Side-chain swaps in an antibody Fv modelled against an Alkalibacter acyl-CoA thioesterase

The target was an acyl-CoA thioesterase from Alkalibacter, possibly one domain of it: MKKDRYHRKVFYYETDKMGIVHHANYIRMMEEARIHLLENLGLPYDRLEEMGLMIPVLHAECKYKIPLRFGDAFQIDMVITEMTGVRMSIVYTIYGEDGITIHATGSTKHAFVDEQLHPIRLRRRFPEVYEMLLMTTLNKKEESK

The starting antibody Fv had these heavy and light variable domains: VH: QVQLVQSGAEVKKPGSSVKVSCKASGGSINKGIVSWVRQAPGQGLEWMGWIHSRVDKINYAQKFQGRVIITADESSNTAYMELNSLKSEDTAVYYCAKRQFKFDKEQKELHLFYLAIWGQGTMVTVSS VL: DIVLTQTPLSLPVSLGDQASISCRSSQSLEYDDGTSYLHWYLQKPGQSPKLLIYKASNRLSGVPDRFSGSGSGTDFTLKISRVEAEDLGVYFCSQNQLPSAYTFGAGTKLELK

Predicted complex (target, then binder):
Amino acid sequence: MKKDRYHRKVFYYETDKMGIVHHANYIRMMEEARIHLLENLGLPYDRLEEMGLMIPVLHAECKYKIPLRFGDAFQIDMVITEMTGVRMSIVYTIYGEDGITIHATGSTKHAFVDEQLHPIRLRRRFPEVYEMLLMTTLNKKEESK
Amino acid sequence: QVQLVQSGAEVKKPGSSVKVSCKASGGSINKGIVSWVRQAPGQGLEWMGWIHSRVDKINYAQKFQGRVIITADESSNTAYMELNSLKSEDTAVYYCAKRQFKFDKEQKELHLFYLAIWGQGTMVTVSS
Amino acid sequence: DIVLTQTPLSLPVSLGDQASISCRSSQSLEYDDGTSYLHWYLQKPGQSPKLLIYKASNRLSGVPDRFSGSGSGTDFTLKISRVEAEDLGVYFCSQNQLPSAYTFGAGTKLELK
């Protein structure tokens, strides 16, 4: 059984004068992948915000290896590498169409806050959300087979 | 509004295998976890495992590890449970079940009703 | 593994009686949110289980208020204040580890004397 990766083609407006994806748009691509993962878990981000859970980005990094160009297809794999009740860290690998060639890697760090941006403890306030995010953590042992 | 319809009753010999299907309507089988639970005649409920096919996660109860295979097929909107090396004590009704979400905006709560949506059950009889 | 022990296994009643069913867990079911993840189901003959009470004391919409759940941690009770004919069947307690590992009690058959 295969994990669903976020995928699409590069849009023209995402490229610069050199015909390659502008470096800032990789961070937006990572955000799209994060939202896609939440939808796959049954936790659409707009619903979480309606319930008073905000997940702001505290830090974002991207390392650019092989350019993406207009019309290129890409896939993003993401793994939650750290999950506490108050913070979450994510790493991203941006592949080309073949699903093998690495075009970029990235990471983000997040906090869990309420609508007033006060920290919350996710495990206490939203225990089901906390446990559903753990399903995607790197440190989770394989439980099938 | 999700409904789960299971395949029909089966009679099997010891040592054979059974594969029970669970088709969803009014919703997608691969959105959320599908659980499998069985009930031997006159006995209680026994959890067998679950699958979340969209994120490729499966969890089997230790008792069934190595004998049960749980799968899902998005194109047919159907989950499957296969039980191998059948014994007479595997005679039971087999259920698929899903959980139900409610978002309570006024209280700012997520309500998750575990095992709230059940299939009708599939009787599997193992006899020689 | 968490073991749920229900008592009694059989509960003969007359209609109009109060009924009380106990479920004891081998481990605390209390989660970090302060709630206990214990649920009650009713199964009538030939039917799938039906959820009645979730997280120890919360009645599902449409469940009559004669049903009440109580308890926390390891000891839980389901009460029916006035048993009606449609209440007859087998009652199961259930716990879940988040997100989905489940254990069930052996069941309590509520039946007429």

The site was largely helical. In the starting model, the heavy chain met target N40, R47, M51, M132 and M135, while the light chain faced a charged stretch including R123, R124, E128 and E131. Numbering is sequential along each chain, and residues not marked heavy or light are the target's. All structures and changes in binding came from computation, not experiment. Each candidate was compared with the parent sequence, the best design up to that point.

The first candidate combined heavy I58->T, F103->M and Y114->F with light Y37->L, and the predicted effect was strongly negative. Heavy F103 had rested against R47 and M51, and light Y37 had hydrogen-bonded to E128, which leucine cannot do. The candidate could not be placed reliably, so the loss could not be traced to one swap.

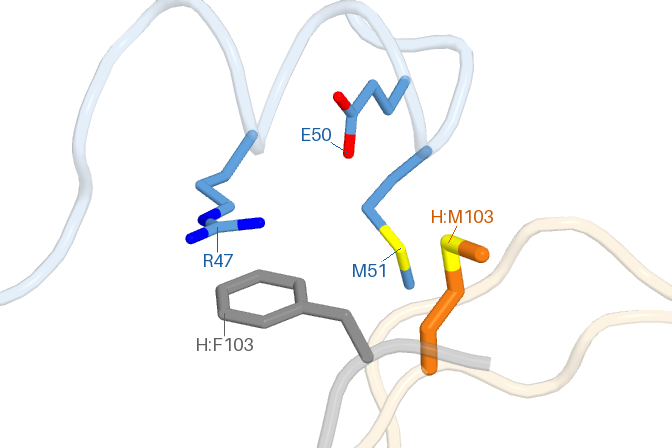
Heavy F103->M near R47, E50 and M51, with the old side chain gray, the new one orange and target residues blue. Throughout, dashed lines are the polar contacts of just the one model drawn; a bond that most other predictions lack is treated as absent in the text.

Heavy S53->Q with light K55->G also had a strongly negative predicted effect. Heavy S53 had made no lasting contact, whereas light K55 had formed a salt bridge with E128. Removing that positive charge was the likelier cause, although no dependable model of the complex emerged.

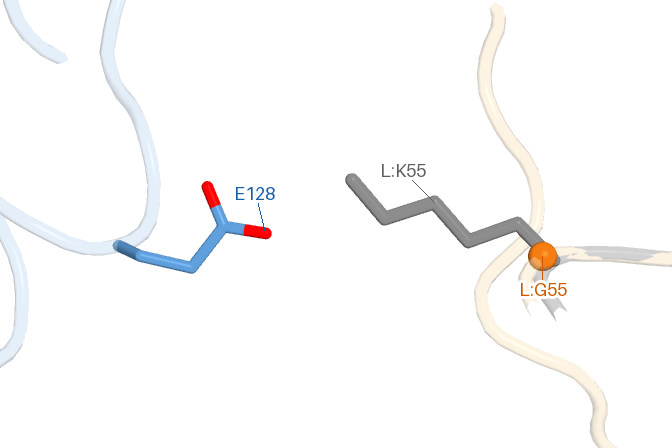
Light K55->G beside E128, overlaid on the parent's pose.

For heavy I58->L with light Y37->V and P99->D, the predicted effect was negative. Valine could not keep the hydrogen bond to E128, and aspartate put a charge where light P99 had touched the nonpolar M135. Either may have mattered, but the binding position was uncertain.

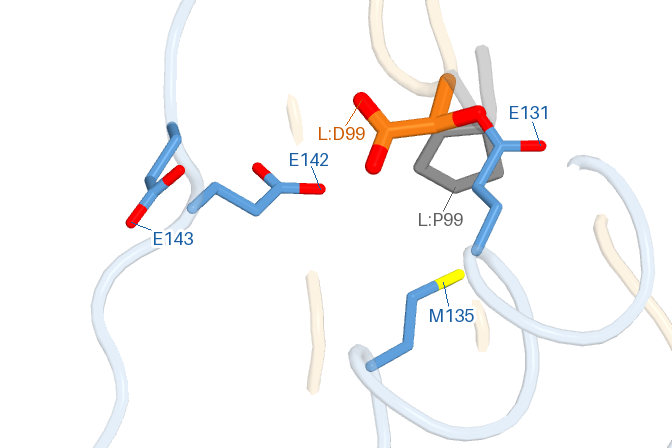
Light P99->D with E131 and M135.

Heavy H52->I and V55->I together were predicted to be neutral. Heavy position 52 traded a hydrogen bond to the N40 backbone for contact with M135, heavy I55 reached T136, and heavy F101 picked up L43. The added packing perhaps offset the lost bond. The starting design remained the parent sequence.

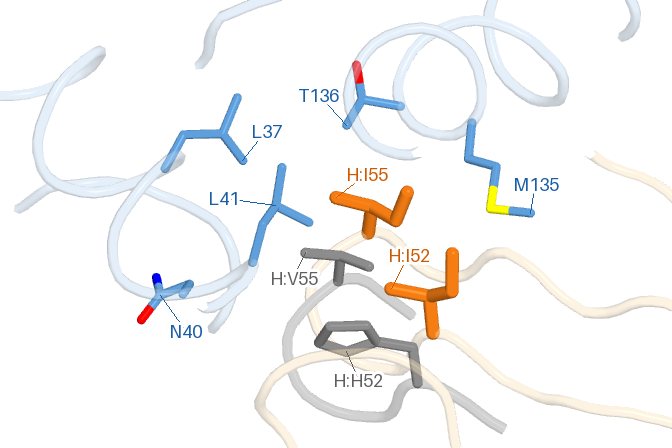
Heavy V55->I and H52->I with N40, L41, M135 and T136.

Pairing heavy F101->W and D104->G with light D32->N and D33->M gave a negative predicted effect. Heavy F101 had lain against M132, light D32 had formed a salt bridge with R123, and light D33 had touched R124 and P127. Removing two acids beside target arginines may have been costly, though the new contacts could not be established.

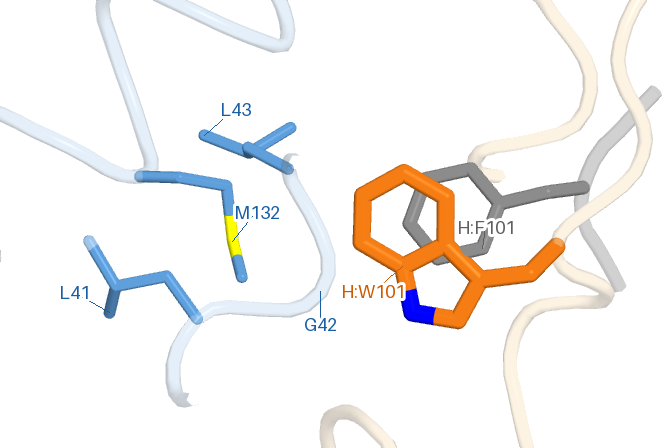
Heavy F101->W with L41, G42, L43 and M132.

The next candidate carried heavy F101->W and light P99->F, and its predicted effect was positive. Heavy W101 kept M132, added G42, L43, E128 and V129, and hydrogen-bonded to the L41 backbone, which phenylalanine, lacking a ring NH, could not do. Light F99 extended its position's contact from M135 to E131 and M132. Both larger rings plausibly covered more nonpolar surface, though their contributions were not separated. This became the parent sequence.

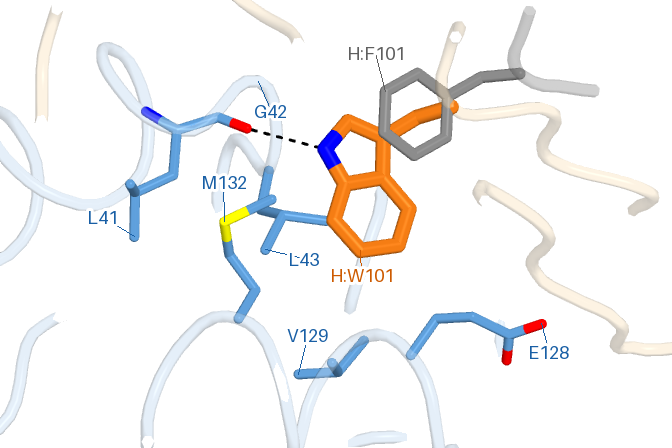
Heavy F101->W with L41, G42, L43, E128, V129 and M132.

With heavy F103->L and F113->L plus light Y31->P and Y37->N, the predicted effect was sharply negative. Four aromatic rings went at once. Heavy F103 had covered L43, R47 and M51, heavy F113 had touched E128, and the light tyrosines had hydrogen-bonded to R123, E131 and E128. No trustworthy placement showed what the smaller residues did instead.

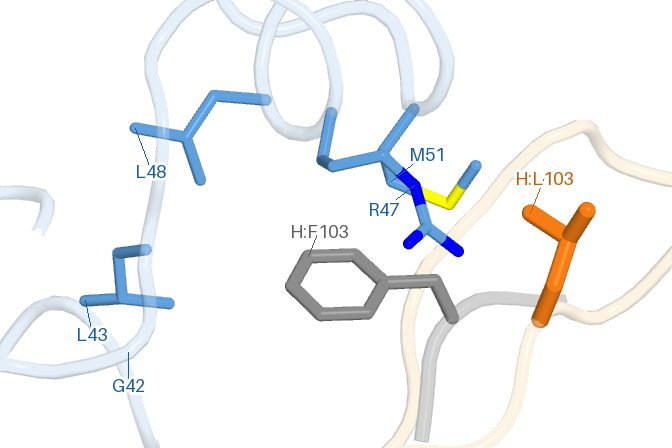
Heavy F103->L with L43, R47 and M51, overlaid on the parent's pose.

Heavy K105->Y and L110->F with light Y37->T likewise produced a large negative predicted effect, and the complex was unresolved. Heavy K105 had contacted E50 and M51, and heavy L110 had contacted L43 and V129. The new rings may have crowded these spots, while threonine was probably too short to reach E128 as light Y37 had.

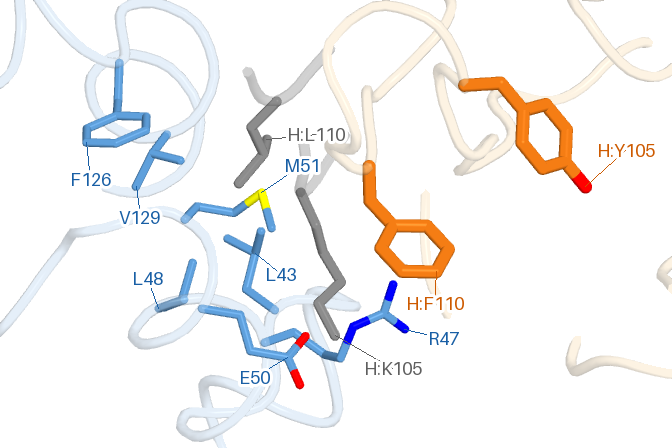
Heavy L110->F and K105->Y with L43, E50, M51 and V129, overlaid on the parent's pose.

Light D33->E and K55->I were strongly negative in their predicted effect. The first kept an acid near R124 and P127, but the second removed the charge that paired with E128. That lost salt bridge was again the natural suspect, although the model was too uncertain to confirm it.

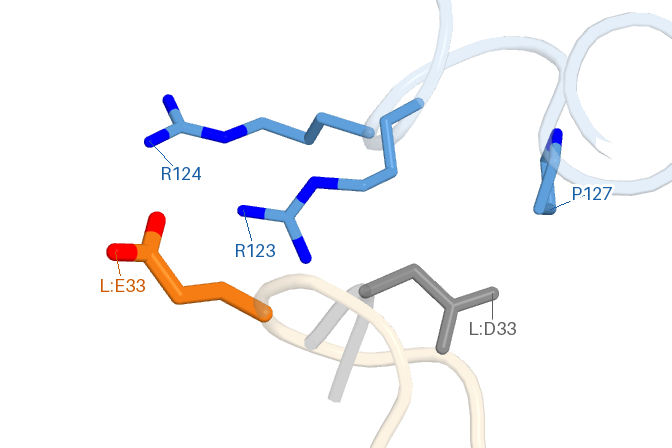
Light D33->E with R123, R124 and P127.

Heavy S53->Q and F103->I with light D32->Y had essentially no predicted effect. Heavy Q53 reached M1, heavy I103 kept only M51, and light Y32 touched R123 without a salt bridge. Backbone hydrogen bonds to N40 and D4 appeared, perhaps compensating, while heavy W101 lost its bond to L41. The parent sequence stood. That heavy Q53 was tolerated here pointed further to light K55->G as the trouble in the second candidate.

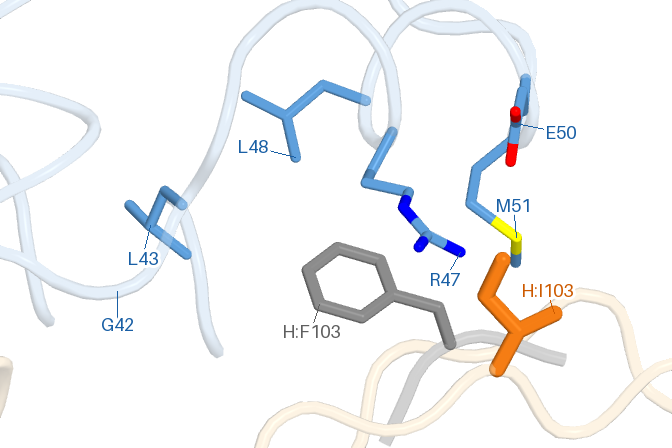
Heavy F103->I with L43, R47 and M51.

A candidate bearing heavy E109->D and light Y31->V, K55->H and F99->L had a markedly negative predicted effect and no reliable binding position. Heavy E109 had only grazed M51. The light swaps seemed more consequential, since they removed the hydroxyl that bonded to R123 and E131, replaced the partner of E128 with a mostly uncharged histidine, and shrank the ring over M132 and M135.

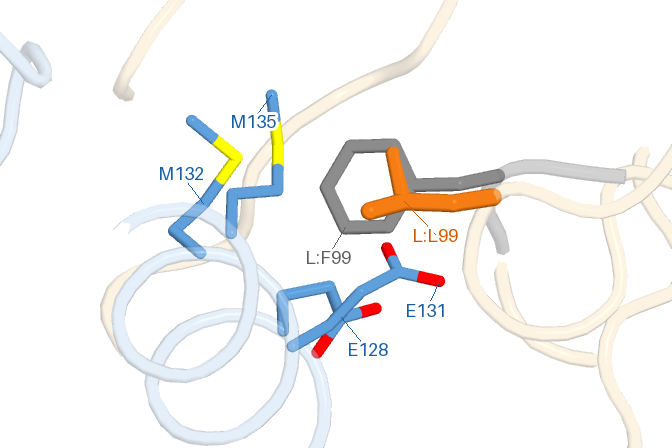
Light F99->L with E131, M132 and M135.

For heavy R54->L and F103->W with light D32->E and D33->N, the predicted effect was positive. Heavy L54 gave up a hydrogen bond to N40 but lay against D4 and N40, and heavy K31 now bonded to N40. Heavy W103 spanned R47, E50 and M51, whose long side chains offer surface to a broad ring. The longer light E32 formed salt bridges with both R123 and R124, while light N33 kept only R124. The antibody also shifted, and heavy W101 lost V129 and M132, so no single swap could be credited. All four entered the parent sequence.

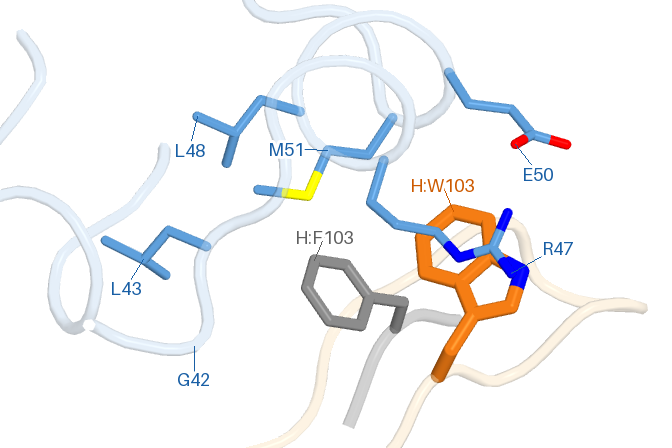
Heavy F103->W with R47, E50 and M51.

Heavy H52->Q, L110->V and L112->Y proved negative in predicted effect. Heavy Q52 kept M135 but lost M132, heavy V110 touched M51 instead of L43, and heavy Y112 stayed against E128. The bond from heavy K31 to N40 also vanished. Thinner coverage of L43 and M132 may have contributed, despite new contacts elsewhere.

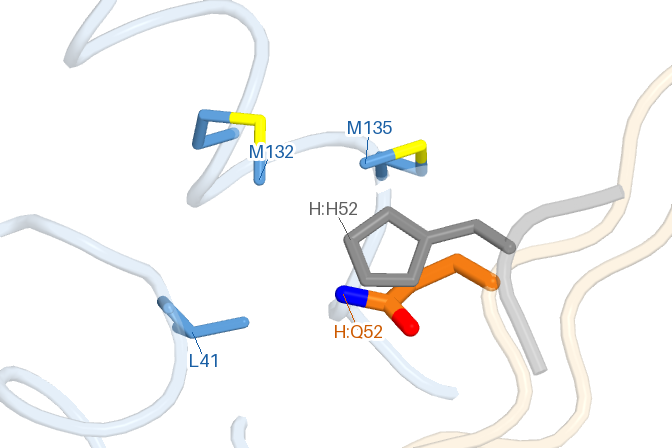
Heavy H52->Q with L41, M132 and M135.

The predicted effect of heavy W103->Y, L112->K and Y114->S was strongly negative. Heavy Y103 kept the old contacts and added a hydrogen bond to E50, heavy K112 formed a salt bridge with E131, and heavy S114 lost a faint contact with E128. These local changes did not explain so large a drop. The antibody moved, however, breaking the bonds from heavy K31 to N40 and heavy W101 to L41, which may have outweighed the new polar pairs.

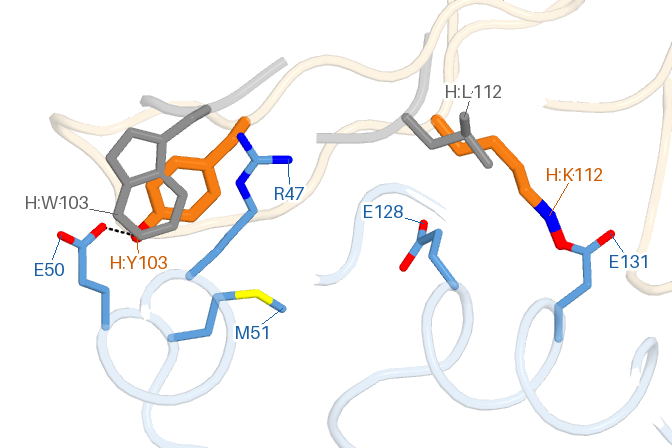
Heavy W103->Y and L112->K with R47, E50, M51, E128 and E131.

Heavy G32->N, H52->Y and K57->R yielded a positive predicted effect. Heavy N32, like the glycine, made no lasting contact. Heavy Y52 covered M132 and M135 as histidine had, but with a larger ring, and heavy R57 stayed against M135 while adding a hydrogen bond to its backbone. Heavy W101 regained M132, though heavy W103 lost M51. A closer fit around M132 and M135 was a plausible reason, and all three swaps were carried into the parent sequence.

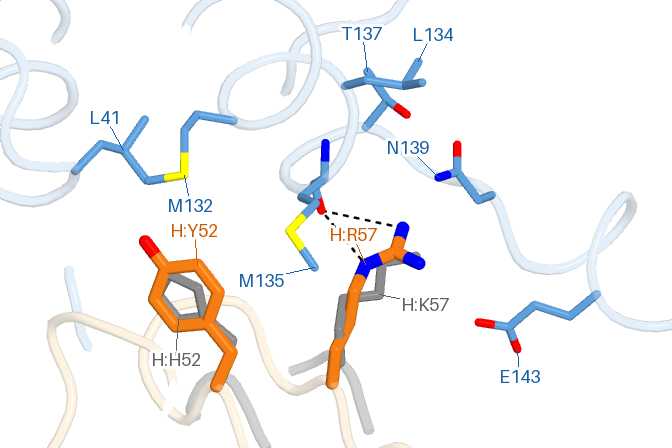
Heavy K57->R and H52->Y with M132, L134 and M135.

Heavy L54->R and R57->K restored two starting residues, with a negative predicted effect. Heavy R54 touched only N40, where leucine had also reached D4 and L41. Heavy K57 hydrogen-bonded to N139 instead of the M135 backbone. At least one of the parent's two residues therefore appeared to be contributing.

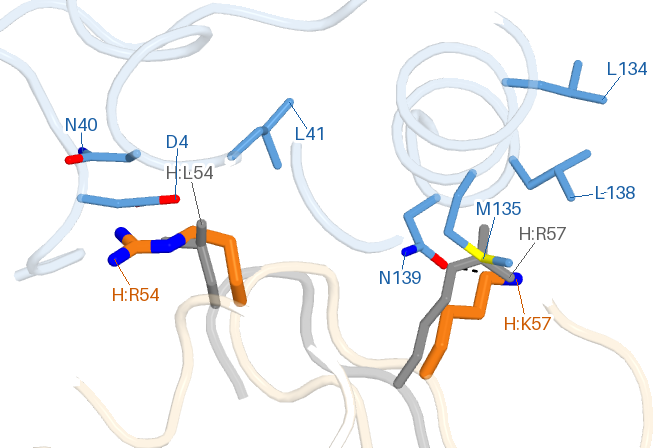
Heavy L54->R and R57->K with D4, N40, L41, M135 and N139.

Heavy V55->I with light E32->D came out neutral in predicted effect. Heavy I55 made firmer contact with M135, light D32 preserved the salt bridge with R123, and light Y31 regained a hydrogen bond to R123. Either acid seemed adequate here, and the parent sequence was kept.

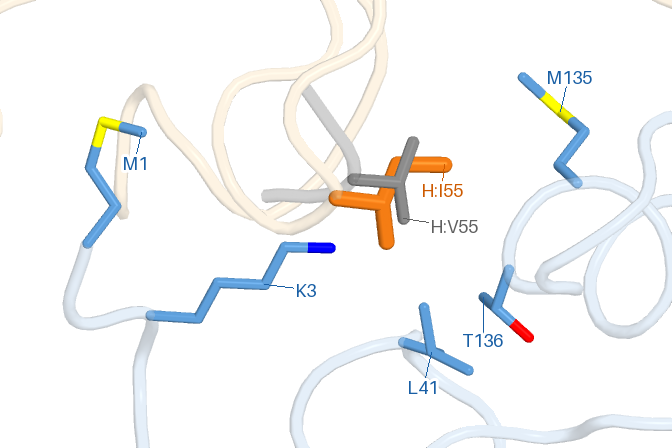
Heavy V55->I with L41, M135 and T136.

The best design carried heavy G32->N, H52->Y, R54->L, K57->R, F101->W and F103->W, with light D32->E, D33->N and P99->F. Its interface was modelled with confidence, and its predicted binding was far better than that of the start. Its sequence was: VH: QVQLVQSGAEVKKPGSSVKVSCKASGGSINKNIVSWVRQAPGQGLEWMGWIYSLVDRINYAQKFQGRVIITADESSNTAYMELNSLKSEDTAVYYCAKRQWKWDKEQKELHLFYLAIWGQGTMVTVSS VL: DIVLTQTPLSLPVSLGDQASISCRSSQSLEYENGTSYLHWYLQKPGQSPKLLIYKASNRLSGVPDRFSGSGSGTDFTLKISRVEAEDLGVYFCSQNQLFSAYTFGAGTKLELK

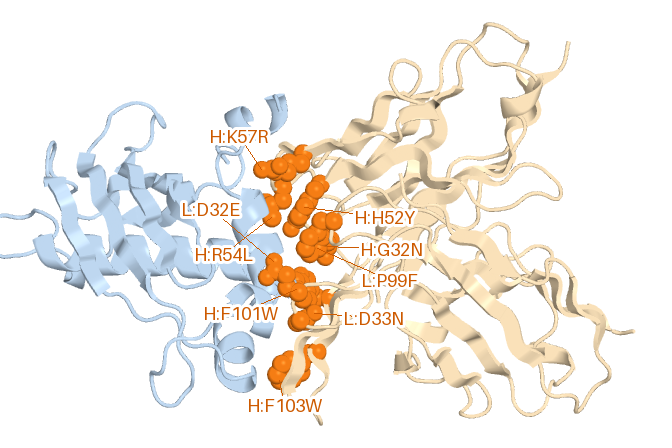
The whole final complex, with the target pale blue, the antibody pale orange and side chains that differ from the start as orange spheres.

The predictions favored broad rings over the target's nonpolar surface: tryptophan at heavy 101 against L41, L43 and M132, tryptophan at heavy 103 against R47 and E50, and heavy W50, heavy Y52 and light F99 around M135. They also favored leucine at heavy 54, beside N40 and L41, paired with arginine at heavy 57, bonded to the M135 backbone. The leucines at heavy 110 and 112 were best left in place.

On the charged stretch, the predictions favored light Y37 and K55 as partners for E128, light Y31 for E131, and an acid at light 32 facing R123. Every candidate that replaced light Y31, Y37 or K55 fared worse, although each carried other swaps too. The models thus argued against disturbing these polar partners, placing an acid beside M135 at light 99, or adding polar pairs at the expense of existing bonds to N40 and L41.